Side-chain recognition between a minibinder and YtxJ

The target, the bacillithiol system redox-active protein YtxJ from a Flavobacteriales bacterium: MAFSFFKKNSSDHADPESMWTALRSLDQWEQIVKKSHDTPQLIFKHSTRCGVSRMVLREFEREWQGDHPCYYLDLLAHRDVSNAIAESTGVLHQSPQIIILKEGKAIYDASHQSISAQESLAKIEIAINAQ

The starting 86-residue minibinder: DPILFAIIQVILFYLFRDLDKIIRILKRRGLEEKVYEVKKYSQILDKVNEKPDEEGLRVIEYVTINIYGIMKEVGITLEQVEKEPQ

In silico complex, binder last:
């Protein structure tokens, strides 16, 4: 309970209480796919050298009000994971990009300035309520 | 060059916004092959972000010309793109 207030935006640092869990490996990706059968999983694909990606990420962090699982993928560091996501979901890679996964399938994706924390949360909540 | 990098970032900000709007219009029209084409061009622009230089400006010009070509082919006007919500 008290722990969820630690999920506020940590816009400036590697805060262990941030909304993000870092996605660094294919094994983690496989576990995310499995967990998506329990609850929707959000993946934010971020390019650290991309100004659009940095701007979108900061706005997403500022506006995120959910407590659902959110993963952060550093595209420059983990291209193997990025490739695996595109292959398993059929969603053409873009940067930045969010993907919401449910039951192993991408139920929503958005890229660039179309990424919205409010819309992402709404999509997750609709998917949960449709169970 | 930090000045060139900043100029490219500003150009890409507005270009991605417009490409995302075009994709939404194309999806609404059921033109999925054209959606794929525009997304492929968008991927080319993502790579310019990774390595901004003078070649990046040429790539942006190339993409812009081809996107206008697609718009003309399928009957999307600049006014329709401007009116499309973000």
């Amino acid at each position: 309970m008290a722990f969820s207030f630690f999920k506020k935006n940590s816009s400036d640092h590697a805060d262990p209480e941030s909304m993000w869990t870092a996605l660094r490996s294919l094994d983690q990706w496989e576990q995310i796919v499995k967990k998506s059968h329990d609850t929707p999983q959000l993946i934010f694909k971020h390019s650290t050298r991309c100004g659009v990606s940095r701007m979108v990420l900061r706005e997403f962090e500022r506006e995120w009000q959910g407590d659902h699982p959110c993963y952060y993928l550093d595209l420059l560091a983990h291209r193997d994971v990025s490739n695996a996501i595109a292959e398993s979901t059929g969603v053409l890679h873009q940067s930045p990009q969010i993907i919401i996964l449910k039951e192993g399938k991408a139920i929503y994706d958005a890229s660039h300035q179309s990424i919205s924390a409010q819309e992402s949360l709404a999509k997750i909540e609709i998917a949960i309520n449709a169970q | 060059d930090p000045i060139l990098f900043a100029i490219i970032q500003v150009i890409l900000f507005y270009l991605f916004r417009d490409l995302d709007k075009i994709i939404r219009i194309l999806k609404r029209r059921g033109l999925e092959e054209k959606v794929y084409e525009v997304k492929k061009y968008s991927q080319i622009l993502d790579k310019v972000n990774e390595k901004p230089d003078e070649e990046g400006l040429r790539v942006i010009e190339y993409v812009t010309i081809n996107i206008y070509g697609i718009m003309k082919e399928v009957g999307i006007t600049l006014e329709q793109v401007e009116k499309e919500p973000q």

The binder met the target mainly through two helices. Helix 1 lay against target V52, M55 and H112 to S114, while helix 2 ran along target L92 to S95 and reached C50 and R79. All structures and binding outcomes here were computed, and none was measured.

1. N49S, placed in the starting design, seemed favorable to predicted binding. The serine in helix 2 packed against target C50, as the asparagine had. Elsewhere, binder F13 gained packing with target V52, and binder E50 with target L76, so the smaller side chain may have let its neighbors settle closer. This candidate became the current lead.

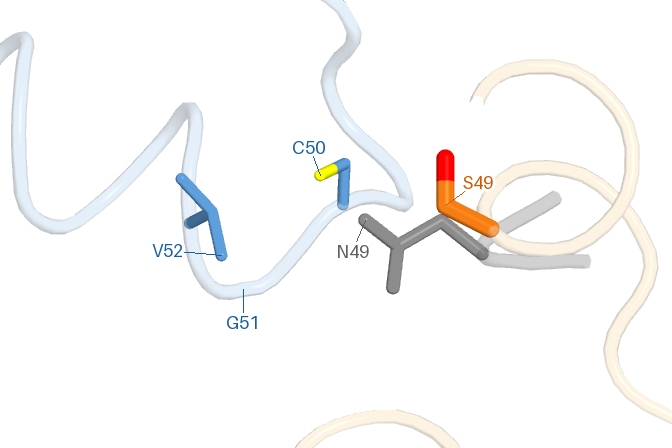
N49S beside target C50, G51 and V52, with the old side chain in gray, the new one in orange and target residues in blue. The close-ups each come from a single predicted structure, whose polar contacts are dashed; the description keeps to bonds found in a majority of the models.

2. According to the model, F5Y likely had no effect on binding. The phenylalanine in helix 1 only grazed target R49, whereas the tyrosine, with its added hydroxyl, hydrogen-bonded to the R49 backbone and to target R54. The bonds brought no evident benefit, and the current lead stood.

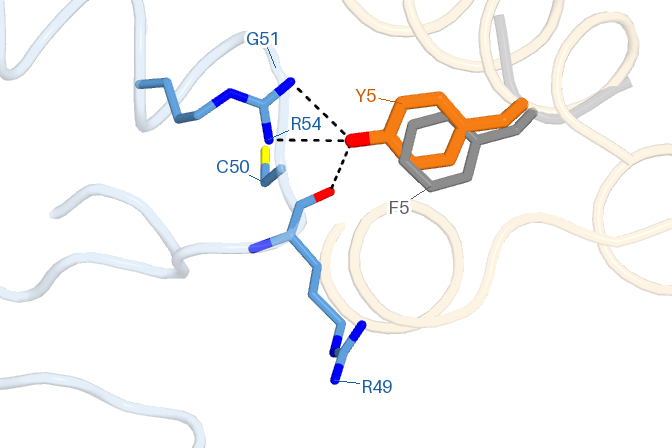
F5Y with target R49, C50, G51 and R54.

3. The K39R candidate was predicted to perform worse than the current lead. The lysine in helix 2 brushed target L92, Q94 and D109; the arginine brushed just L92 and Q94, and binder D20 lost its hydrogen bond to target H112. With charge conserved, the bulkier end group may have shifted the fit. Lysine was kept.

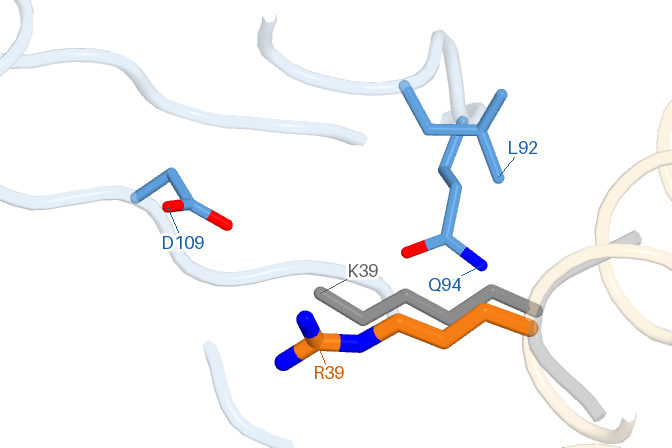
K39R with target L92, Q94 and D109.

4. F13R appeared to hurt modelled binding. In helix 1, the phenylalanine packed against target V52, M55 and Q113. Arginine kept the backbone hydrogen bond to Q113 but none of that packing, suggesting that a charged chain was a poor substitute for a ring on this largely nonpolar patch. It was rejected.

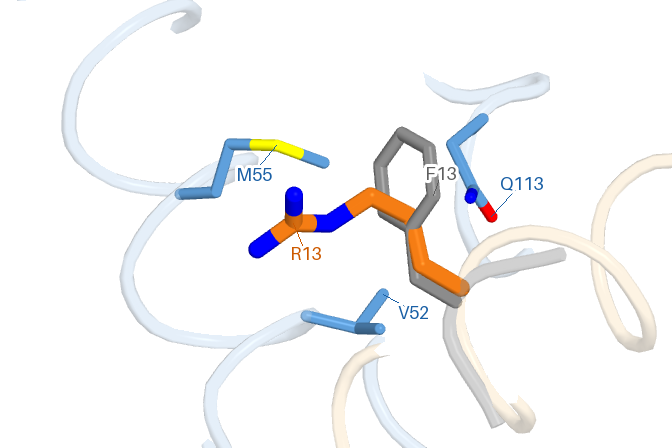
F13R with target V52, M55 and Q113.

5. Introduced into the current lead, D46N was a neutral change for predicted binding. The aspartate in helix 2 packed against target Q94 and S95 and hydrogen-bonded to the S95 backbone and H112. Asparagine kept the S95 packing and H112 bond, but bonded to Q94 in place of S95. Binder D20 meanwhile lost its bond to target S114 and gained packing on H112. Negative charge thus seemed dispensable at position 46, though aspartate stayed.

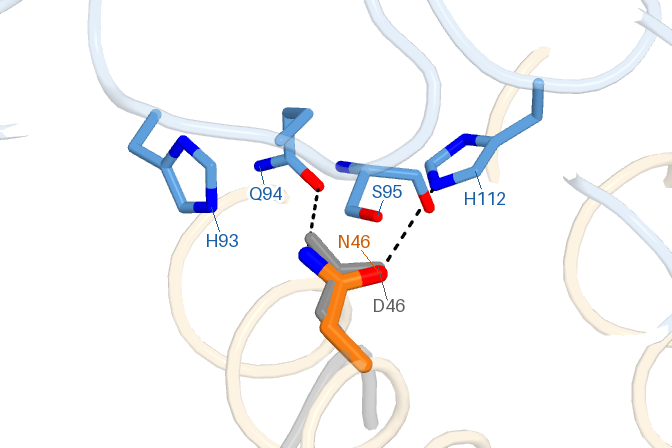
D46N with target H93, Q94, S95 and H112.

6. With E50D, computed binding got worse. The glutamate in helix 2 formed a salt bridge with target R79, packed against L76 and made a backbone hydrogen bond to R49. Aspartate exchanged these for a bond to target S47, and binder F13 lost its packing on target V52. One methylene shorter, it probably could not reach R79, and it was dropped.

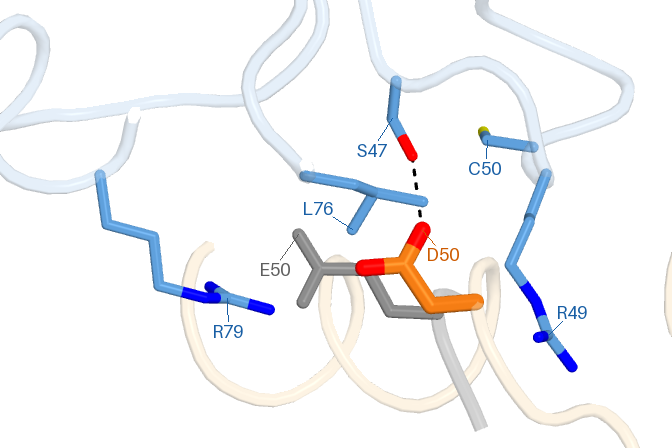
E50D with target S47, R49, C50, L76 and R79.

7. R17T seemed unfavorable to predicted binding. The arginine in helix 1 made only glancing contact with target Q113, while threonine hydrogen-bonded to it. The contacts did not explain the decline, although threonine's weaker preference for helices may have contributed. Arginine remained.

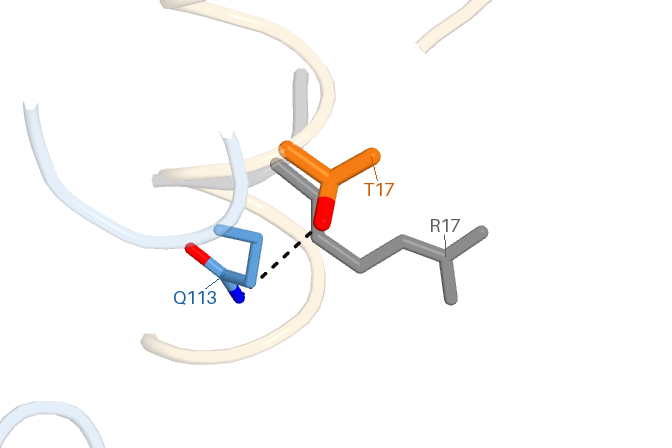
R17T with target Q113.

8. By the model's account, Q43D likely diminished binding. The glutamine in helix 2 packed against target L92 and hydrogen-bonded to the H93 backbone; the shorter, charged aspartate merely skimmed H93 and Q94. Binder D20 also lost its bond to target S114, and binder D46 its packing on target Q94. The replacement was discarded.

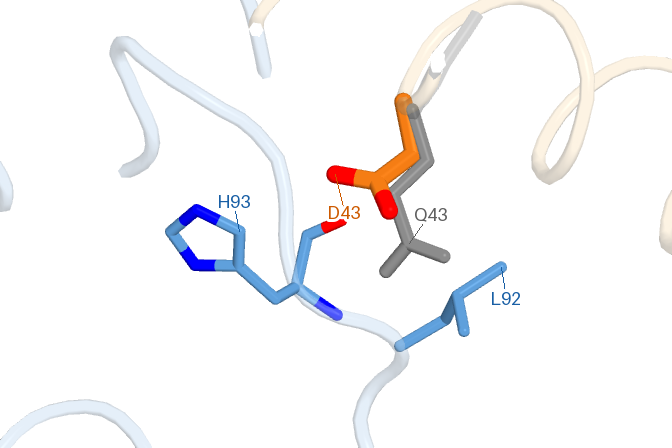
Q43D with target L92 and H93.

9. The Q43N candidate was predicted to fall short of the current lead. Asparagine preserved the bond to the target H93 backbone but gave up the packing against L92. An amide alone was evidently insufficient, which pointed to glutamine's length as part of its value. Glutamine was retained.

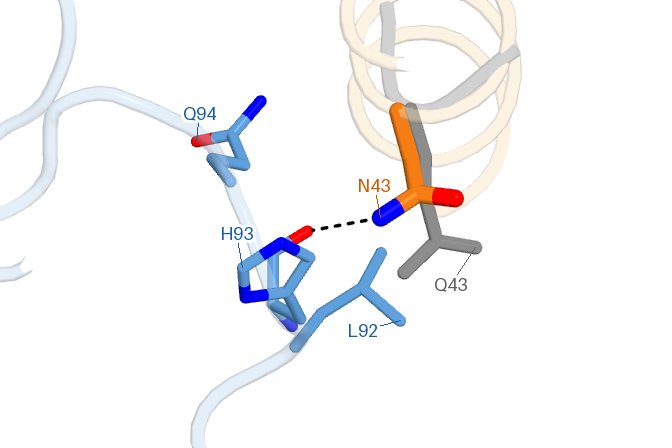
Q43N with target L92, H93 and Q94.

10. K40Q appeared to weaken modelled binding. The lysine in helix 2 packed against target L92, which the glutamine scarcely reached. Lysine's long hydrocarbon stem probably covered the leucine better, and the current lead was unchanged.

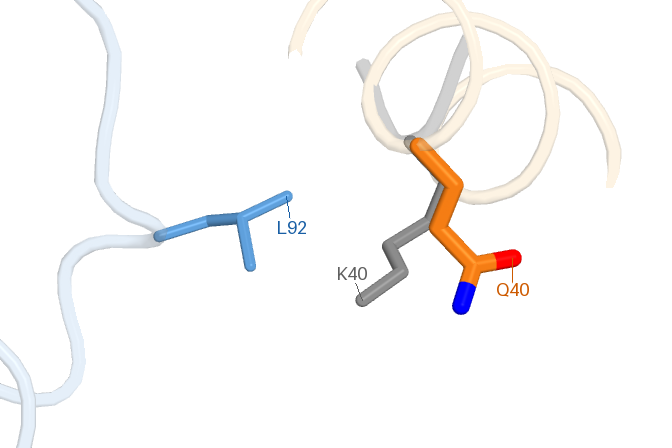
K40Q with target L92.

11. Introduced into the current lead, E50W was a setback for predicted binding. Tryptophan packed against target R49 and L76 but forfeited glutamate's salt bridge to R79 and backbone bond to R49. Binder F13 again lost its packing on target V52. Together with E50D, this suggested that the position needed both charge and reach, so glutamate stayed.

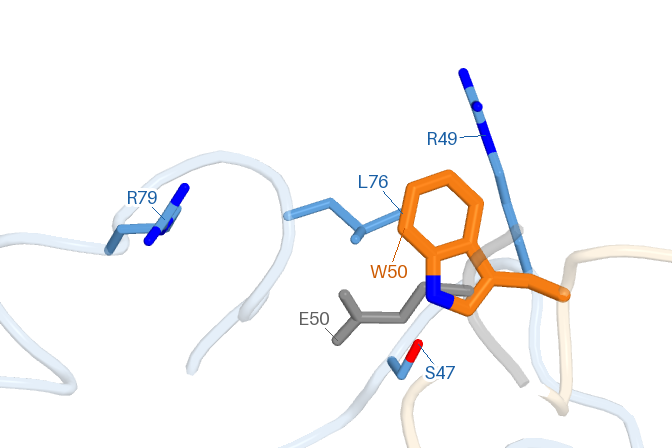
E50W with target S47, R49, L76 and R79.

12. With D20M, computed binding got better. The aspartate in helix 1 hydrogen-bonded to target H112 and S114; methionine instead packed against S111, H112 and S114, while binder F13 lost its packing on target Q113. A flexible, nonpolar chain may have covered this strand and loop without the cost of stripping water from a carboxylate. This candidate became the current lead.

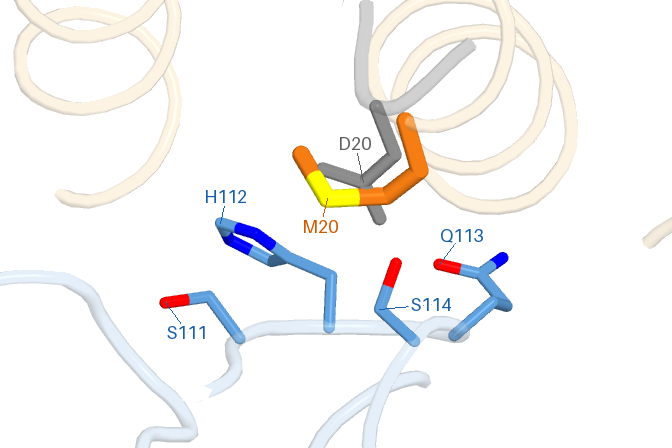
D20M with target S111, H112, Q113 and S114.

13. L12E seemed strongly unfavorable to predicted binding. Leucine and glutamate alike had only marginal contact with target V52, so the interface contacts did not account for the loss. A charge in this hydrophobic stretch of helix 1 may have disturbed the binder's own packing. Leucine was kept.

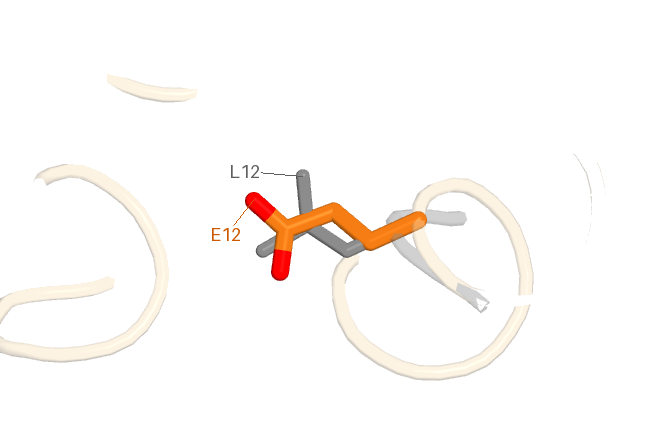
L12E, with no target residue near enough to be drawn.

14. According to the model, F13K likely diminished binding greatly. Like arginine, lysine retained the backbone hydrogen bond to target Q113 and lost the ring's packing against V52 and M55. The shared pattern suggested that this patch called for a nonpolar partner, and phenylalanine remained.

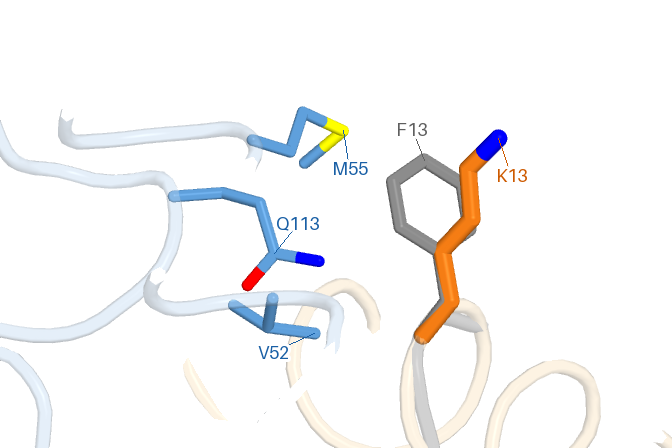
F13K with target V52, M55 and Q113.

15. The F5Y candidate, now built on the design carrying M20, was predicted to outperform the current lead. As before, a faint touch on target R49 gave way to hydrogen bonds with its backbone and with R54. The contacts did not reveal why the same replacement now helped; its value may have depended on methionine farther along helix 1. This candidate became the current lead.

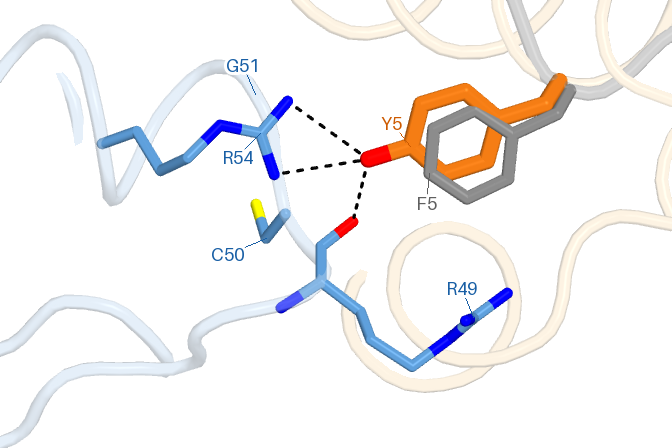
F5Y with target R49, C50, G51 and R54.

16. D46Q appeared to hurt modelled binding severely. The aspartate had packed against target S95 and hydrogen-bonded to its backbone and to H112. With glutamine, the model could not place the binder reliably, so its contacts were unknown. Since asparagine had been tolerated, the extra length was the likelier problem. Aspartate was retained.

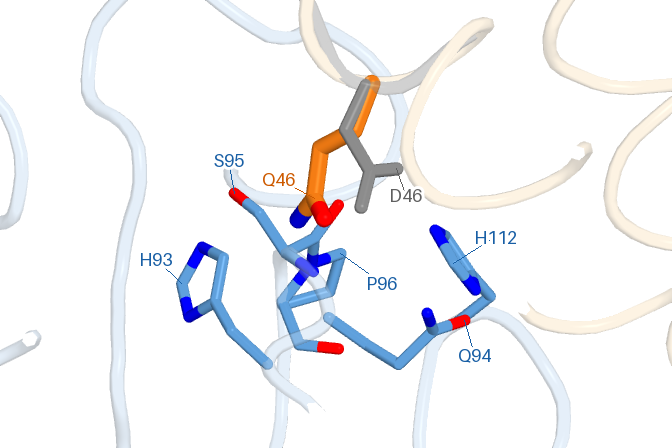
D46Q, laid onto the earlier design's pose, with target H93, Q94, S95, P96 and H112.

17. Introduced into the current lead, Q43Y was a major setback for predicted binding. Tyrosine packed against target H93 but lost glutamine's bond to that residue's backbone. Binder Y36 and K40 both lost their packing on target L92, although binder M20 gained packing on target S111, and binder Q86 on target Q113. The bulky ring may have pushed helix 2 away from L92, and it was rejected.

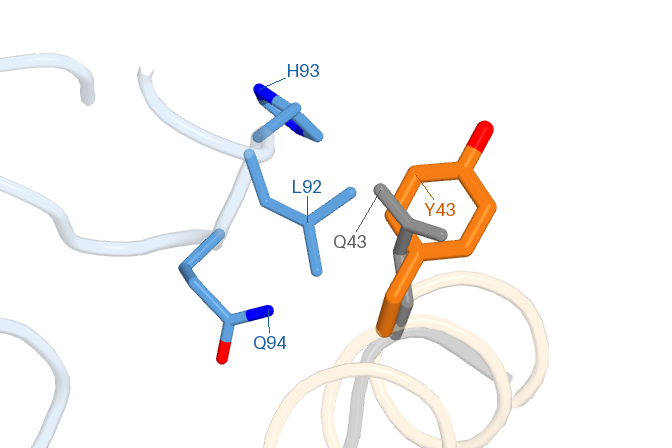
Q43Y with target L92, H93 and Q94.

The best design carried N49S, D20M and F5Y. It was predicted to bind far better than the starting design, with a confidently modelled interface.

Its sequence: DPILYAIIQVILFYLFRDLMKIIRILKRRGLEEKVYEVKKYSQILDKVSEKPDEEGLRVIEYVTINIYGIMKEVGITLEQVEKEPQ

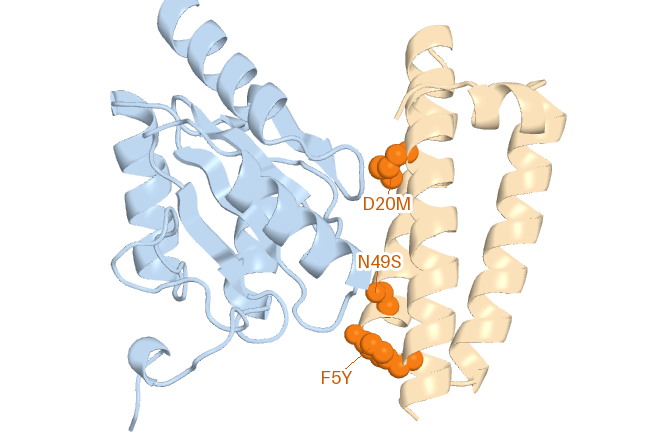
The whole final complex, with the target in pale blue, the binder in pale orange and the side chains that differ from the start as orange spheres.

On binder helix 1, the predictions favored an aromatic ring at position 13 against target V52 and M55, flanked by F16, which was never varied, against target V52 and H112. They preferred methionine to aspartate at 20, over target H112 and S114. With that methionine present, they also favored tyrosine at 5, bonding to target R49 and R54.

On helix 2, they favored side chains of the appropriate length: lysine at 40 alongside Y36 on target L92, glutamine at 43 for the target H93 backbone, and a short aspartate or asparagine at 46 for target S95 and H112. A small serine suited position 49 beside target C50, and glutamate at 50 reached target R79.

The predictions argued against glutamate at 12, positive charge at 13, threonine at 17, arginine at 39, glutamine at 40 or 46, and shorter or much bulkier residues at 43 and 50. A new hydrogen bond did not by itself ensure better predicted binding.